# Mutating an antibody Fv against a glycosyl transferase family 3 domain

The surface covered by this antibody was a largely nonpolar patch of helices, bordered by loops and by a stretch near the target's N-terminus. The target was a glycosyl transferase family 3 N-terminal domain-containing protein from unclassified candidate division NC10, possibly just one domain of it. All structures and binding effects here were predicted, not measured, and may be mistaken.

Target sequence: MEENGIVELTRDEIVEMIERGAKHRLNMSARQLVEAYRSGRLENPGAVADLLAFASLLLESDPLFVPA

Starting Fv: VH: QVQLQQSGPELVKPGASVKISCKASGYTVTDYFLSWVKQRPGEGPEWIGRIHPKYGLTSSTGKFKDKATLTADKSSNTAYIHLSSLTSEDSAVYFCARLGSSGALDYWGQGTTLTVSS VL: DIQMTQSPASLSASVGEAVTITCRLSENTNGFIAWYQQKQGKSPQLLVYRASSLEEGVPSRFSGSGSGTQFSLKINSLQPEDFGTYYCQHWSIFSITFGGGTKLEIK

Here is the predicted structure of the unmutated complex.
Amino acid sequence: MEENGIVELTRDEIVEMIERGAKHRLNMSARQLVEAYRSGRLENPGAVADLLAFASLLLESDPLFVPA
Amino acid sequence: QVQLQQSGPELVKPGASVKISCKASGYTVTDYFLSWVKQRPGEGPEWIGRIHPKYGLTSSTGKFKDKATLTADKSSNTAYIHLSSLTSEDSAVYFCARLGSSGALDYWGQGTTLTVSS
Amino acid sequence: DIQMTQSPASLSASVGEAVTITCRLSENTNGFIAWYQQKQGKSPQLLVYRASSLEEGVPSRFSGSGSGTQFSLKINSLQPEDFGTYYCQHWSIFSITFGGGTKLEIK
């Protein structure tokens, strides 16, 4: 569904955006980014604040947030 | 020189709707999430939700899900909050604020006072 | 779901004194903690992000510290322009929460 000329992003497209950004900036997968954030291992979480905000658009039950 | 300029104060009657604007300058608005914050007199700020202006994707608290609709117009570098079915409890100052690279809300609009009275 | 308790709710101090404001979280978190100053009738202004990093342009008399469930903002040599209300803020992936505020009055 399009509103105001905006194409709705799928769950997979959101994850891919996170994946690409995390890989480019930190050499991490999206899952590695979430795990580093949860464990307090991100030295500069501001560098990926937008990626973490994208993650907020997913359901809390998304596989990205469930431990493997 | 980053600035977020909000529309002027609103005085409206209960049951009405209002649309508050937040025009960005000094940066590309589509590159940053933008949050909206409510603050009633004498109270602390209360986060309403956020929007990614490039994609129009939003997230918000359940409290505001049916009250507030966030939109953006990237051609005008402007974000909007639409508040519906207004009651006196909606009287507050509303701020837009940018999520900066610091991971915090680094630039804030000047605020828009909304007064809902009969 | 994280509850934040900010203390004290109000505080009076003299110019030149040091003051400390505390923010307690209901559970241990690895999220962002930020501190804001708000003057009467103005929007909040960012002072500290990620618990201890000072925003550009903020005087060095401000400092943030803490980890786990307790975080603090310290002002070492209080100036007349420092009066106002201070808020802590926690950001997790899904939520942003502000503390209740500390009103700082200059004696």

Antibody residues carry HC (heavy chain) or LC (light chain), and all others belong to the target. Numbering runs sequentially along each chain.

At the start, the HC lay over Leu9, Ala53, Phe54 and Leu57, while the LC covered Tyr37, Pro45, Leu52 and Phe65. Each mutant was made from the best design so far and compared with it.

## The loop margins and the LC aromatics

The first mutant combined HC Gly56Leu in CDR-H2 with HC Ser102Val in CDR-H3, and it ranked worse. The leucine rested against Ile6, which glycine had only grazed, while the valine brushed Ala49 instead of Gly46. Losing a flexible glycine or a polar serine may have outweighed the added contact, but the effects could not be separated.

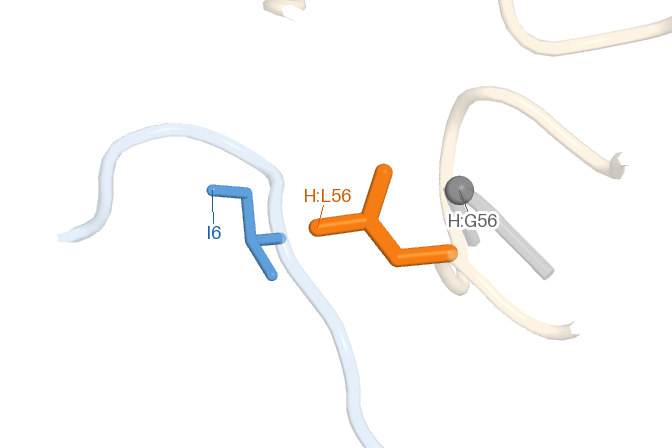
HC Gly56Leu beside Ile6, with the old side chain in gray, the new one in orange and target residues in blue. Only one of the repeated predictions is pictured each time, with dashes for its possible hydrogen bonds; the text goes by what most predictions agree on, which may be fewer bonds.

Pairing HC Gly100Asp in CDR-H3 with LC Asn30Arg in CDR-L1 gave a predicted loss. HC Gly100 had made no lasting contact, whereas LC Asn30 had hydrogen-bonded to the Arg38 backbone and lain against Gly40. The mutant could not be placed reliably on the target, leaving the cause open.

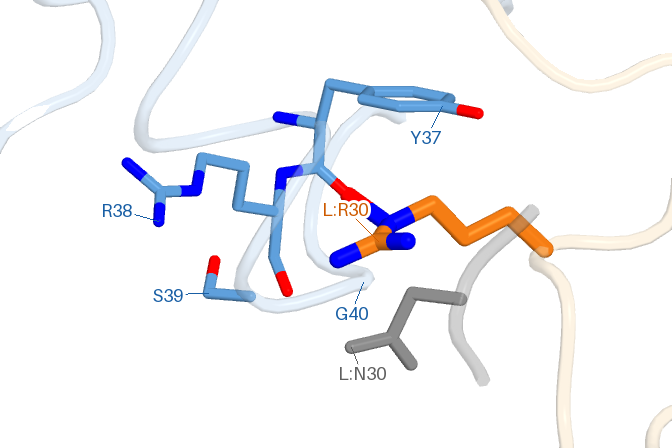
LC Asn30Arg with Tyr37, Arg38, Ser39 and Gly40.

LC Trp91Asp, in CDR-L3, scored below the starting design. The tryptophan had covered Ala49, Leu52 and Ala53, with its backbone hydrogen-bonded to Tyr37. No dependable pose emerged with aspartate, whose short, charged side chain probably could not replace a broad ring on this nonpolar surface.

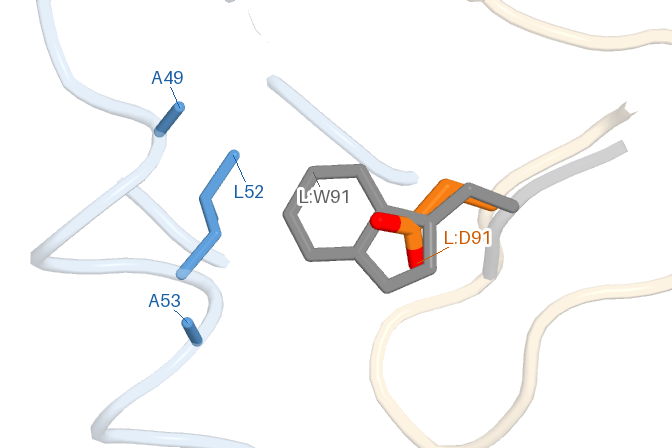
LC Trp91Asp with Ala49, Leu52 and Ala53.

Next door, LC Ser92Thr left the ranking about level and was not kept. Both side chains only skimmed Tyr37, so the extra methyl group apparently had little to do, although HC Arg50 picked up a contact with Ala53.

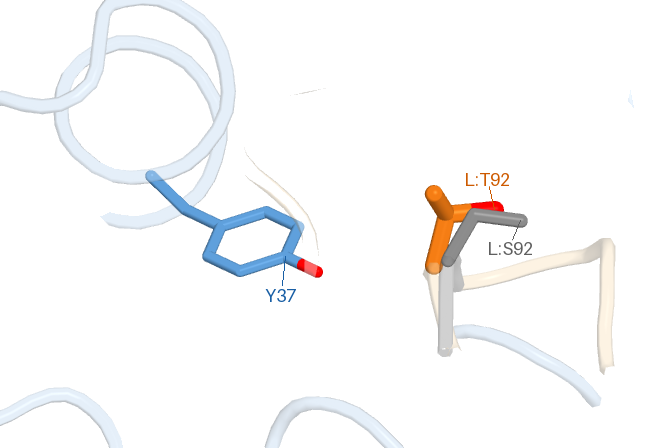
LC Ser92Thr beside Tyr37.

LC Phe32His, in CDR-L1, ranked worse. Phenylalanine had nestled among Tyr37, Pro45 and Leu52, and with histidine the binding pose became uncertain. A smaller, more polar ring seemed a poor match for those hydrophobic neighbors.

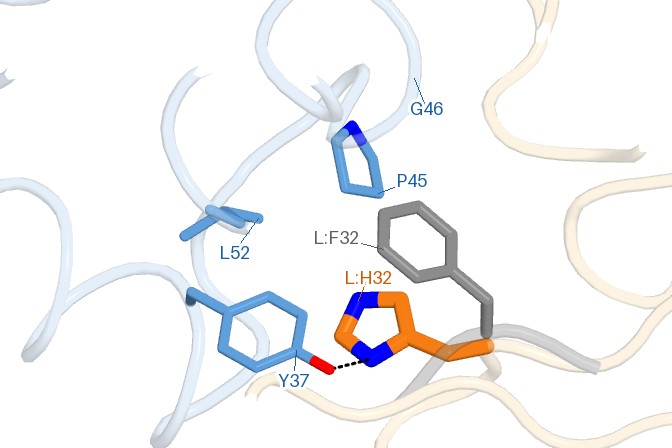
LC Phe32His with Tyr37, Pro45, Gly46 and Leu52.

## CDR-H3 and CDR-H1

HC Gly103Leu brought a predicted gain and became the best design so far. Glycine had scarcely reached Ala49, but leucine lay against both Ala49 and Leu52, plausibly filling open space beside the helix with nonpolar bulk. Elsewhere, LC Ile93 gained a backbone hydrogen bond to Tyr37, while LC Trp91 let go of Ala49 and LC Phe94 of Ser56.

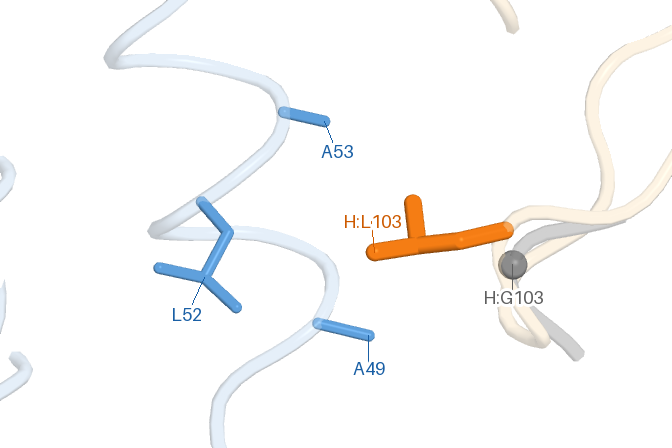
HC Gly103Leu with Ala49, Leu52 and Ala53, the old binder overlaid on the new pose.

In CDR-H1, HC Val29Ile made no clear difference and was dropped. Neither residue held a contact with the target, which fit the neutral result, though LC Arg50 lost touch with Pro45.

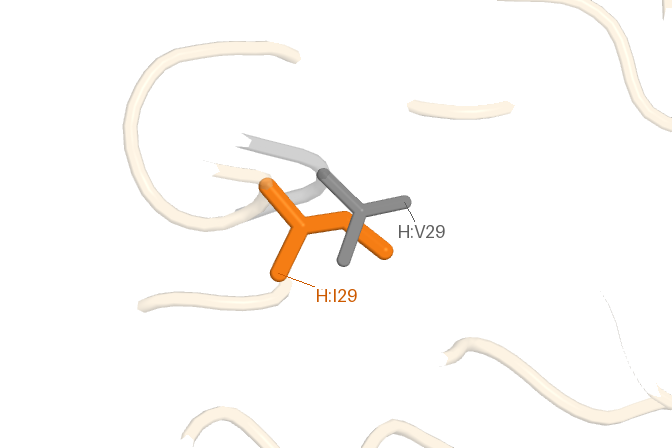
HC Val29Ile, with no target residue near enough to draw.

HC Gly100Asp, now on its own, scored far above the best design so far and was carried forward. Like glycine, the aspartate made no persistent target contact. LC Phe32 traded Tyr37 for Ala49, and LC Arg50 came off Pro45, but these shifts did not explain so large a gain. Aspartate may have steadied CDR-H3 or altered the local charge. The result cast suspicion on LC Asn30Arg in the earlier pair, although that mutant had also lacked HC Leu103.

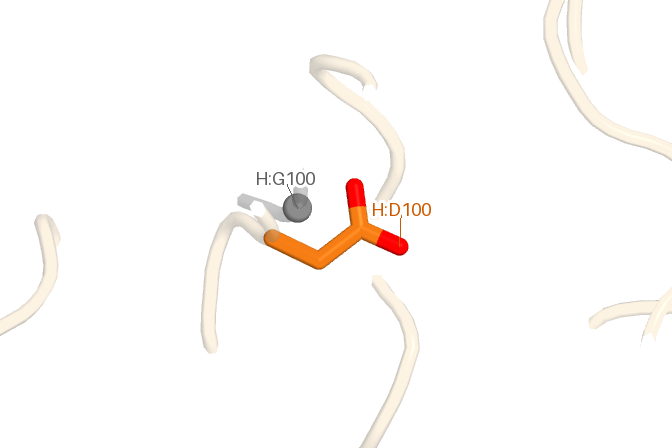
HC Gly100Asp, with no target residue in drawing range.

## The LC around Tyr37 and Pro45

LC Asn30Trp produced a large predicted loss. By this stage the asparagine hydrogen-bonded to the backbones of Tyr37 and Leu42 and fitted against those residues, Gly40 and Pro45. Tryptophan retained only Pro45, and a new hydrogen bond from HC Arg50 to Ser56 did not compensate. The target's loop appeared to need a compact amide that could pair with its exposed backbone.

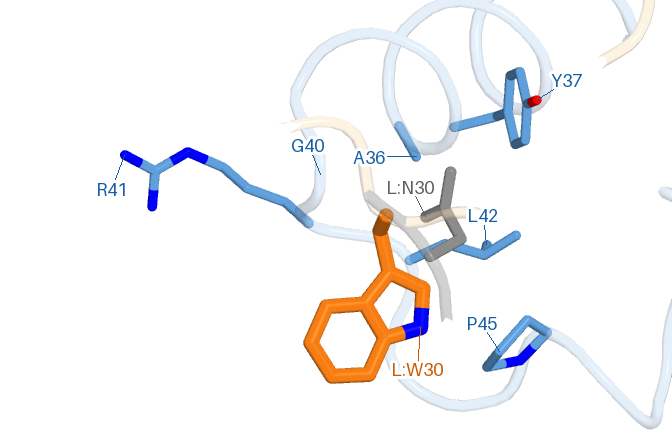
LC Asn30Trp with Tyr37, Gly40, Leu42 and Pro45.

LC Phe32Leu also ranked worse. Leucine kept the contact with Pro45 but no longer reached Ala49 or Leu52, while HC Arg50 bonded to Ser56 and LC Phe94 met Leu59. Taken with the histidine mutant, this suggested that the site needed both the reach and the hydrophobicity of a phenyl ring.

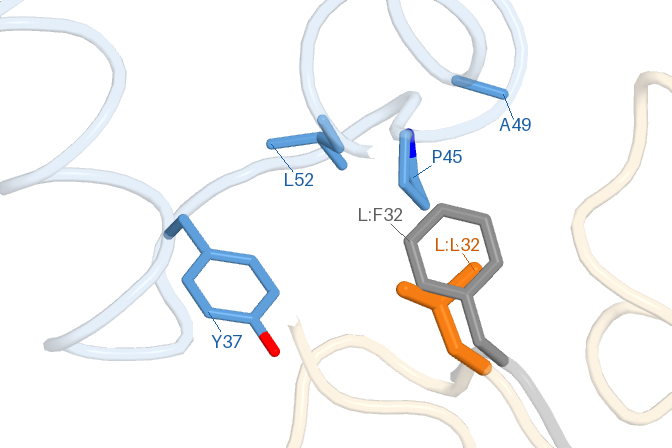
LC Phe32Leu with Tyr37, Pro45, Ala49 and Leu52.

With LC Ile93Phe in CDR-L3, the ranking hardly moved, and isoleucine stayed. The ring kept Tyr37, Ala55 and Phe65 and added Val34 and Leu52, but gave up Ser56 and the backbone hydrogen bond to Tyr37. LC Trp91 made such a bond instead. This hollow seemed to accept either hydrophobic shape.

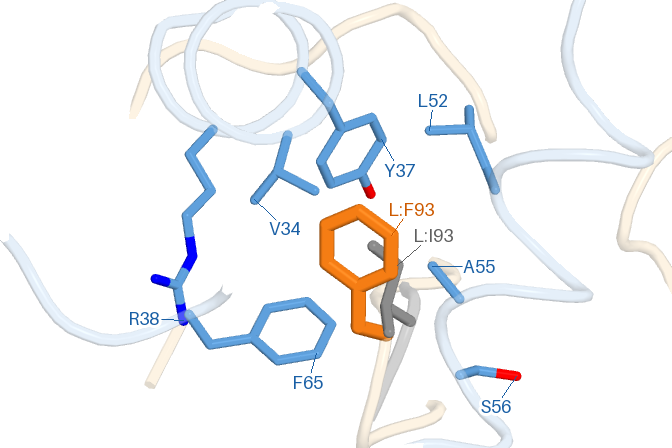
LC Ile93Phe with Val34, Tyr37, Leu52, Ala55 and Phe65.

## The CDR3 loops and the face around Leu57

HC Ser102Asn together with LC Ser92Gly ranked better, and both mutations entered the best design so far. HC position 102 had no stable target contact before or after, and LC position 92 still only grazed Tyr37. The new contacts arose in CDR-H2, where HC Arg50 met Ser56, HC His52 met Phe54 and HC Leu57 met Leu9. A subtle reseating of the Fv was possible, but neither mutation could be credited alone.

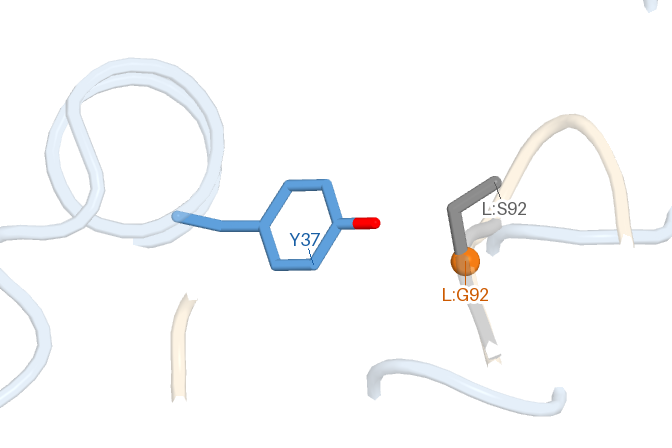
LC Ser92Gly beside Tyr37.

HC Leu103Arg scored far below that design. Arginine kept leucine's contact with Ala49 and added Ala53, but HC Arg50 lost its contact with Ser56, HC Ser59 its hydrogen bond to the Ser56 backbone, and LC Phe94 its contact with Arg38. A long, charged side chain probably sat poorly against these alanines and disturbed the wider fit.

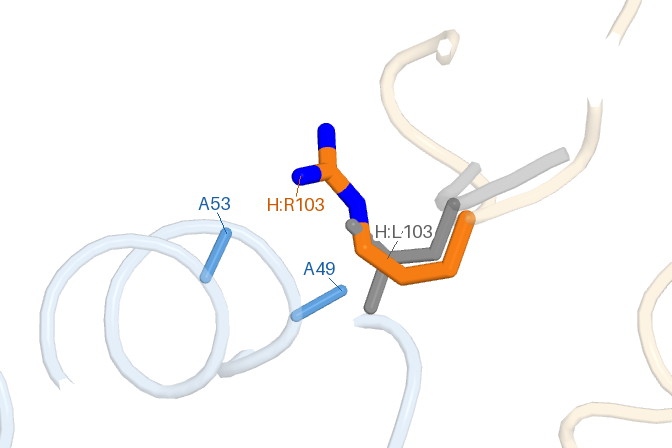
HC Leu103Arg with Ala49 and Ala53.

Combining HC Leu57Ala with the reversion LC Gly92Ser led to a predicted loss. HC Leu57 had leaned on the target's Leu9 and Leu57, whereas alanine only just reached the latter. LC position 92 remained marginal to Tyr37. Among other shifts, HC His52 left Phe54 and HC Ser59 lost its hydrogen bond. Reduced hydrophobic cover was a plausible cause, but the reversion may have contributed too.

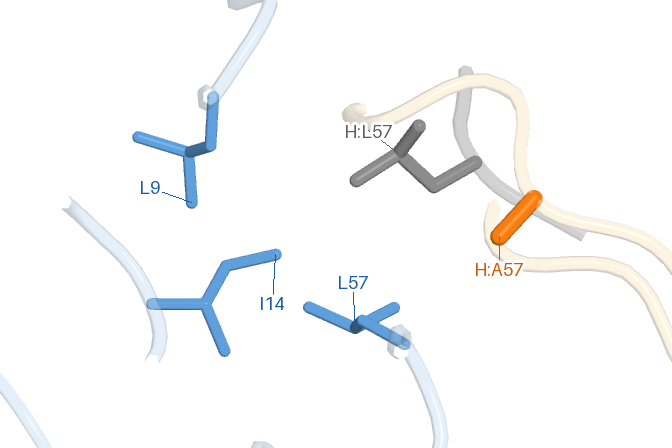
HC Leu57Ala with the target's Leu9, Ile14 and Leu57.

## The Gly40 loop, the Leu52 helix and the N-terminal stretch

The CDR-L1 double mutant LC Thr29Tyr and LC Asn30Trp ranked far worse. Tyrosine lost threonine's faint contact with Gly40, and tryptophan touched only Gly40, forfeiting asparagine's hydrogen bonds. LC Ile93 also lost its backbone bond to Tyr37. The tryptophan had already caused a large predicted loss alone, so it could have accounted for this one.

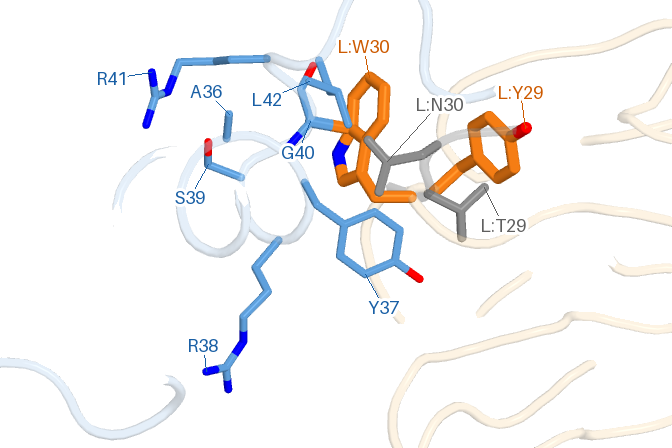
LC Thr29Tyr and LC Asn30Trp with Tyr37, Arg38, Gly40 and Leu42.

A large predicted loss followed LC Trp91Leu as well. Tryptophan had spanned Leu52 and Ala53, while leucine merely brushed Tyr37. HC Arg50 slipped off Ser56, HC His52 off the target's Leu57, and LC Asn30 off Leu42. Being hydrophobic was apparently not enough without the indole's breadth.

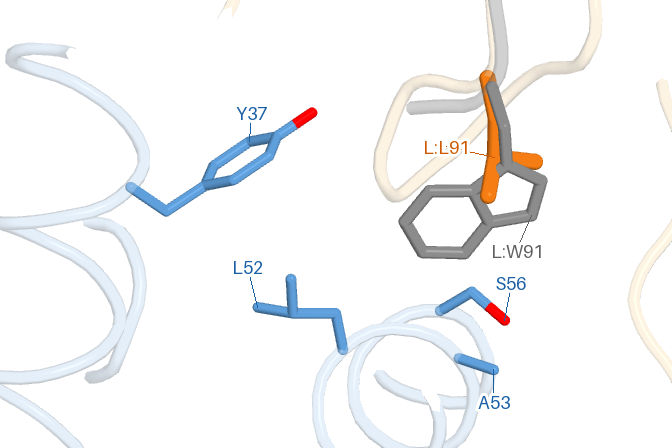
LC Trp91Leu with Tyr37, Leu52, Ala53 and Ser56.

LC Trp91Gly likewise scored far below the best design so far. Glycine held no target contact. HC Leu103 reached Ala53 and LC Ile93 reached Leu52, yet these neighbors did not make up for the ring, and HC Arg50 and HC His52 lost the same contacts as before. The three substitutions together suggested that tryptophan helped seat both chains.

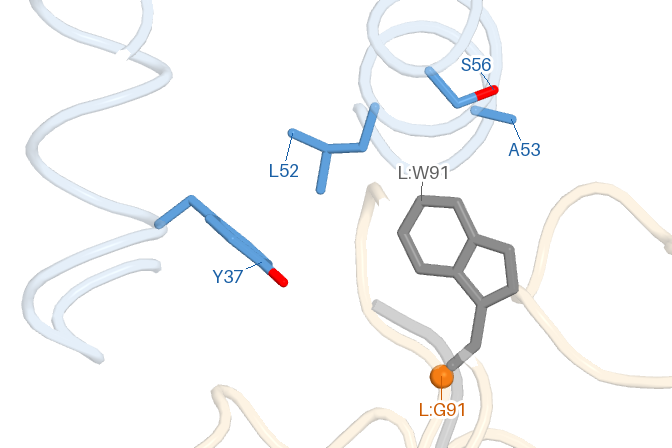
LC Trp91Gly with Tyr37, Leu52, Ala53 and Ser56.

In CDR-H2, HC Lys54Val with HC Tyr55Ile ranked worse. Valine still touched Val7 but lacked the backbone-to-backbone hydrogen bond that lysine had made with it. Isoleucine kept tyrosine's contact with Leu9 and found the target's Leu57, but lost Val7 and Phe54. Adjacent beta-branched residues may have reshaped the loop, or the aromatic ring may have been missed; the pair could not distinguish these.

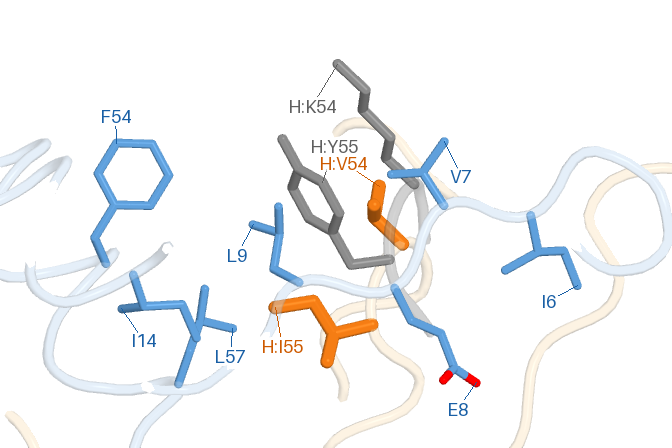
HC Lys54Val and HC Tyr55Ile with Val7, Leu9, Phe54 and the target's Leu57.

## The interface as a whole

The best design overall carried HC Gly100Asp, HC Ser102Asn, HC Gly103Leu and LC Ser92Gly. It ranked far better than the start, with a confidently predicted interface.

Final Fv: VH: QVQLQQSGPELVKPGASVKISCKASGYTVTDYFLSWVKQRPGEGPEWIGRIHPKYGLTSSTGKFKDKATLTADKSSNTAYIHLSSLTSEDSAVYFCARLDSNLALDYWGQGTTLTVSS VL: DIQMTQSPASLSASVGEAVTITCRLSENTNGFIAWYQQKQGKSPQLLVYRASSLEEGVPSRFSGSGSGTQFSLKINSLQPEDFGTYYCQHWGIFSITFGGGTKLEIK

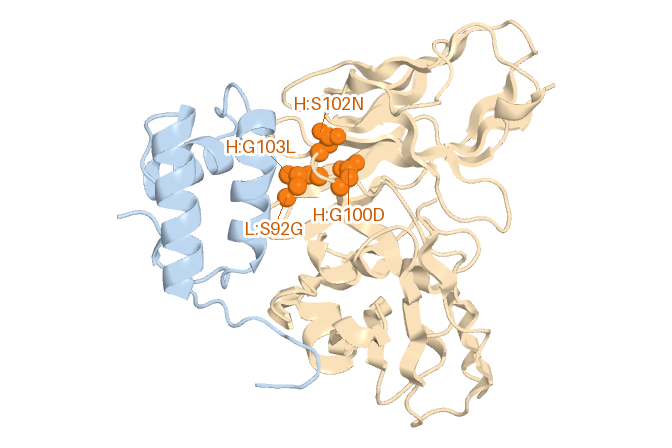
The final complex, with the target in pale blue, the binder in pale orange and side chains that differ from the start as orange spheres.

The predictions favored broad nonpolar cover over the Ala49 to Ala53 stretch of helix: tryptophan at LC 91, phenylalanine at LC 32 and leucine at HC 103. At the Tyr37 to Leu42 edge they favored a compact hydrogen-bonding residue, LC Asn30, while LC 93 accepted isoleucine or phenylalanine against Ala55 and Phe65.

On evidence from paired mutations only, they also favored keeping HC Lys54, HC Tyr55 and HC Leu57 over Val7, Leu9 and Phe54, and combining HC Asn102 with LC Gly92. HC Asp100 was strongly favored despite making no lasting target contact. The changes to avoid, by these predictions, were charge against the nonpolar helix, smaller or more polar replacements for LC Trp91 and LC Phe32, and bulky side chains at LC 30.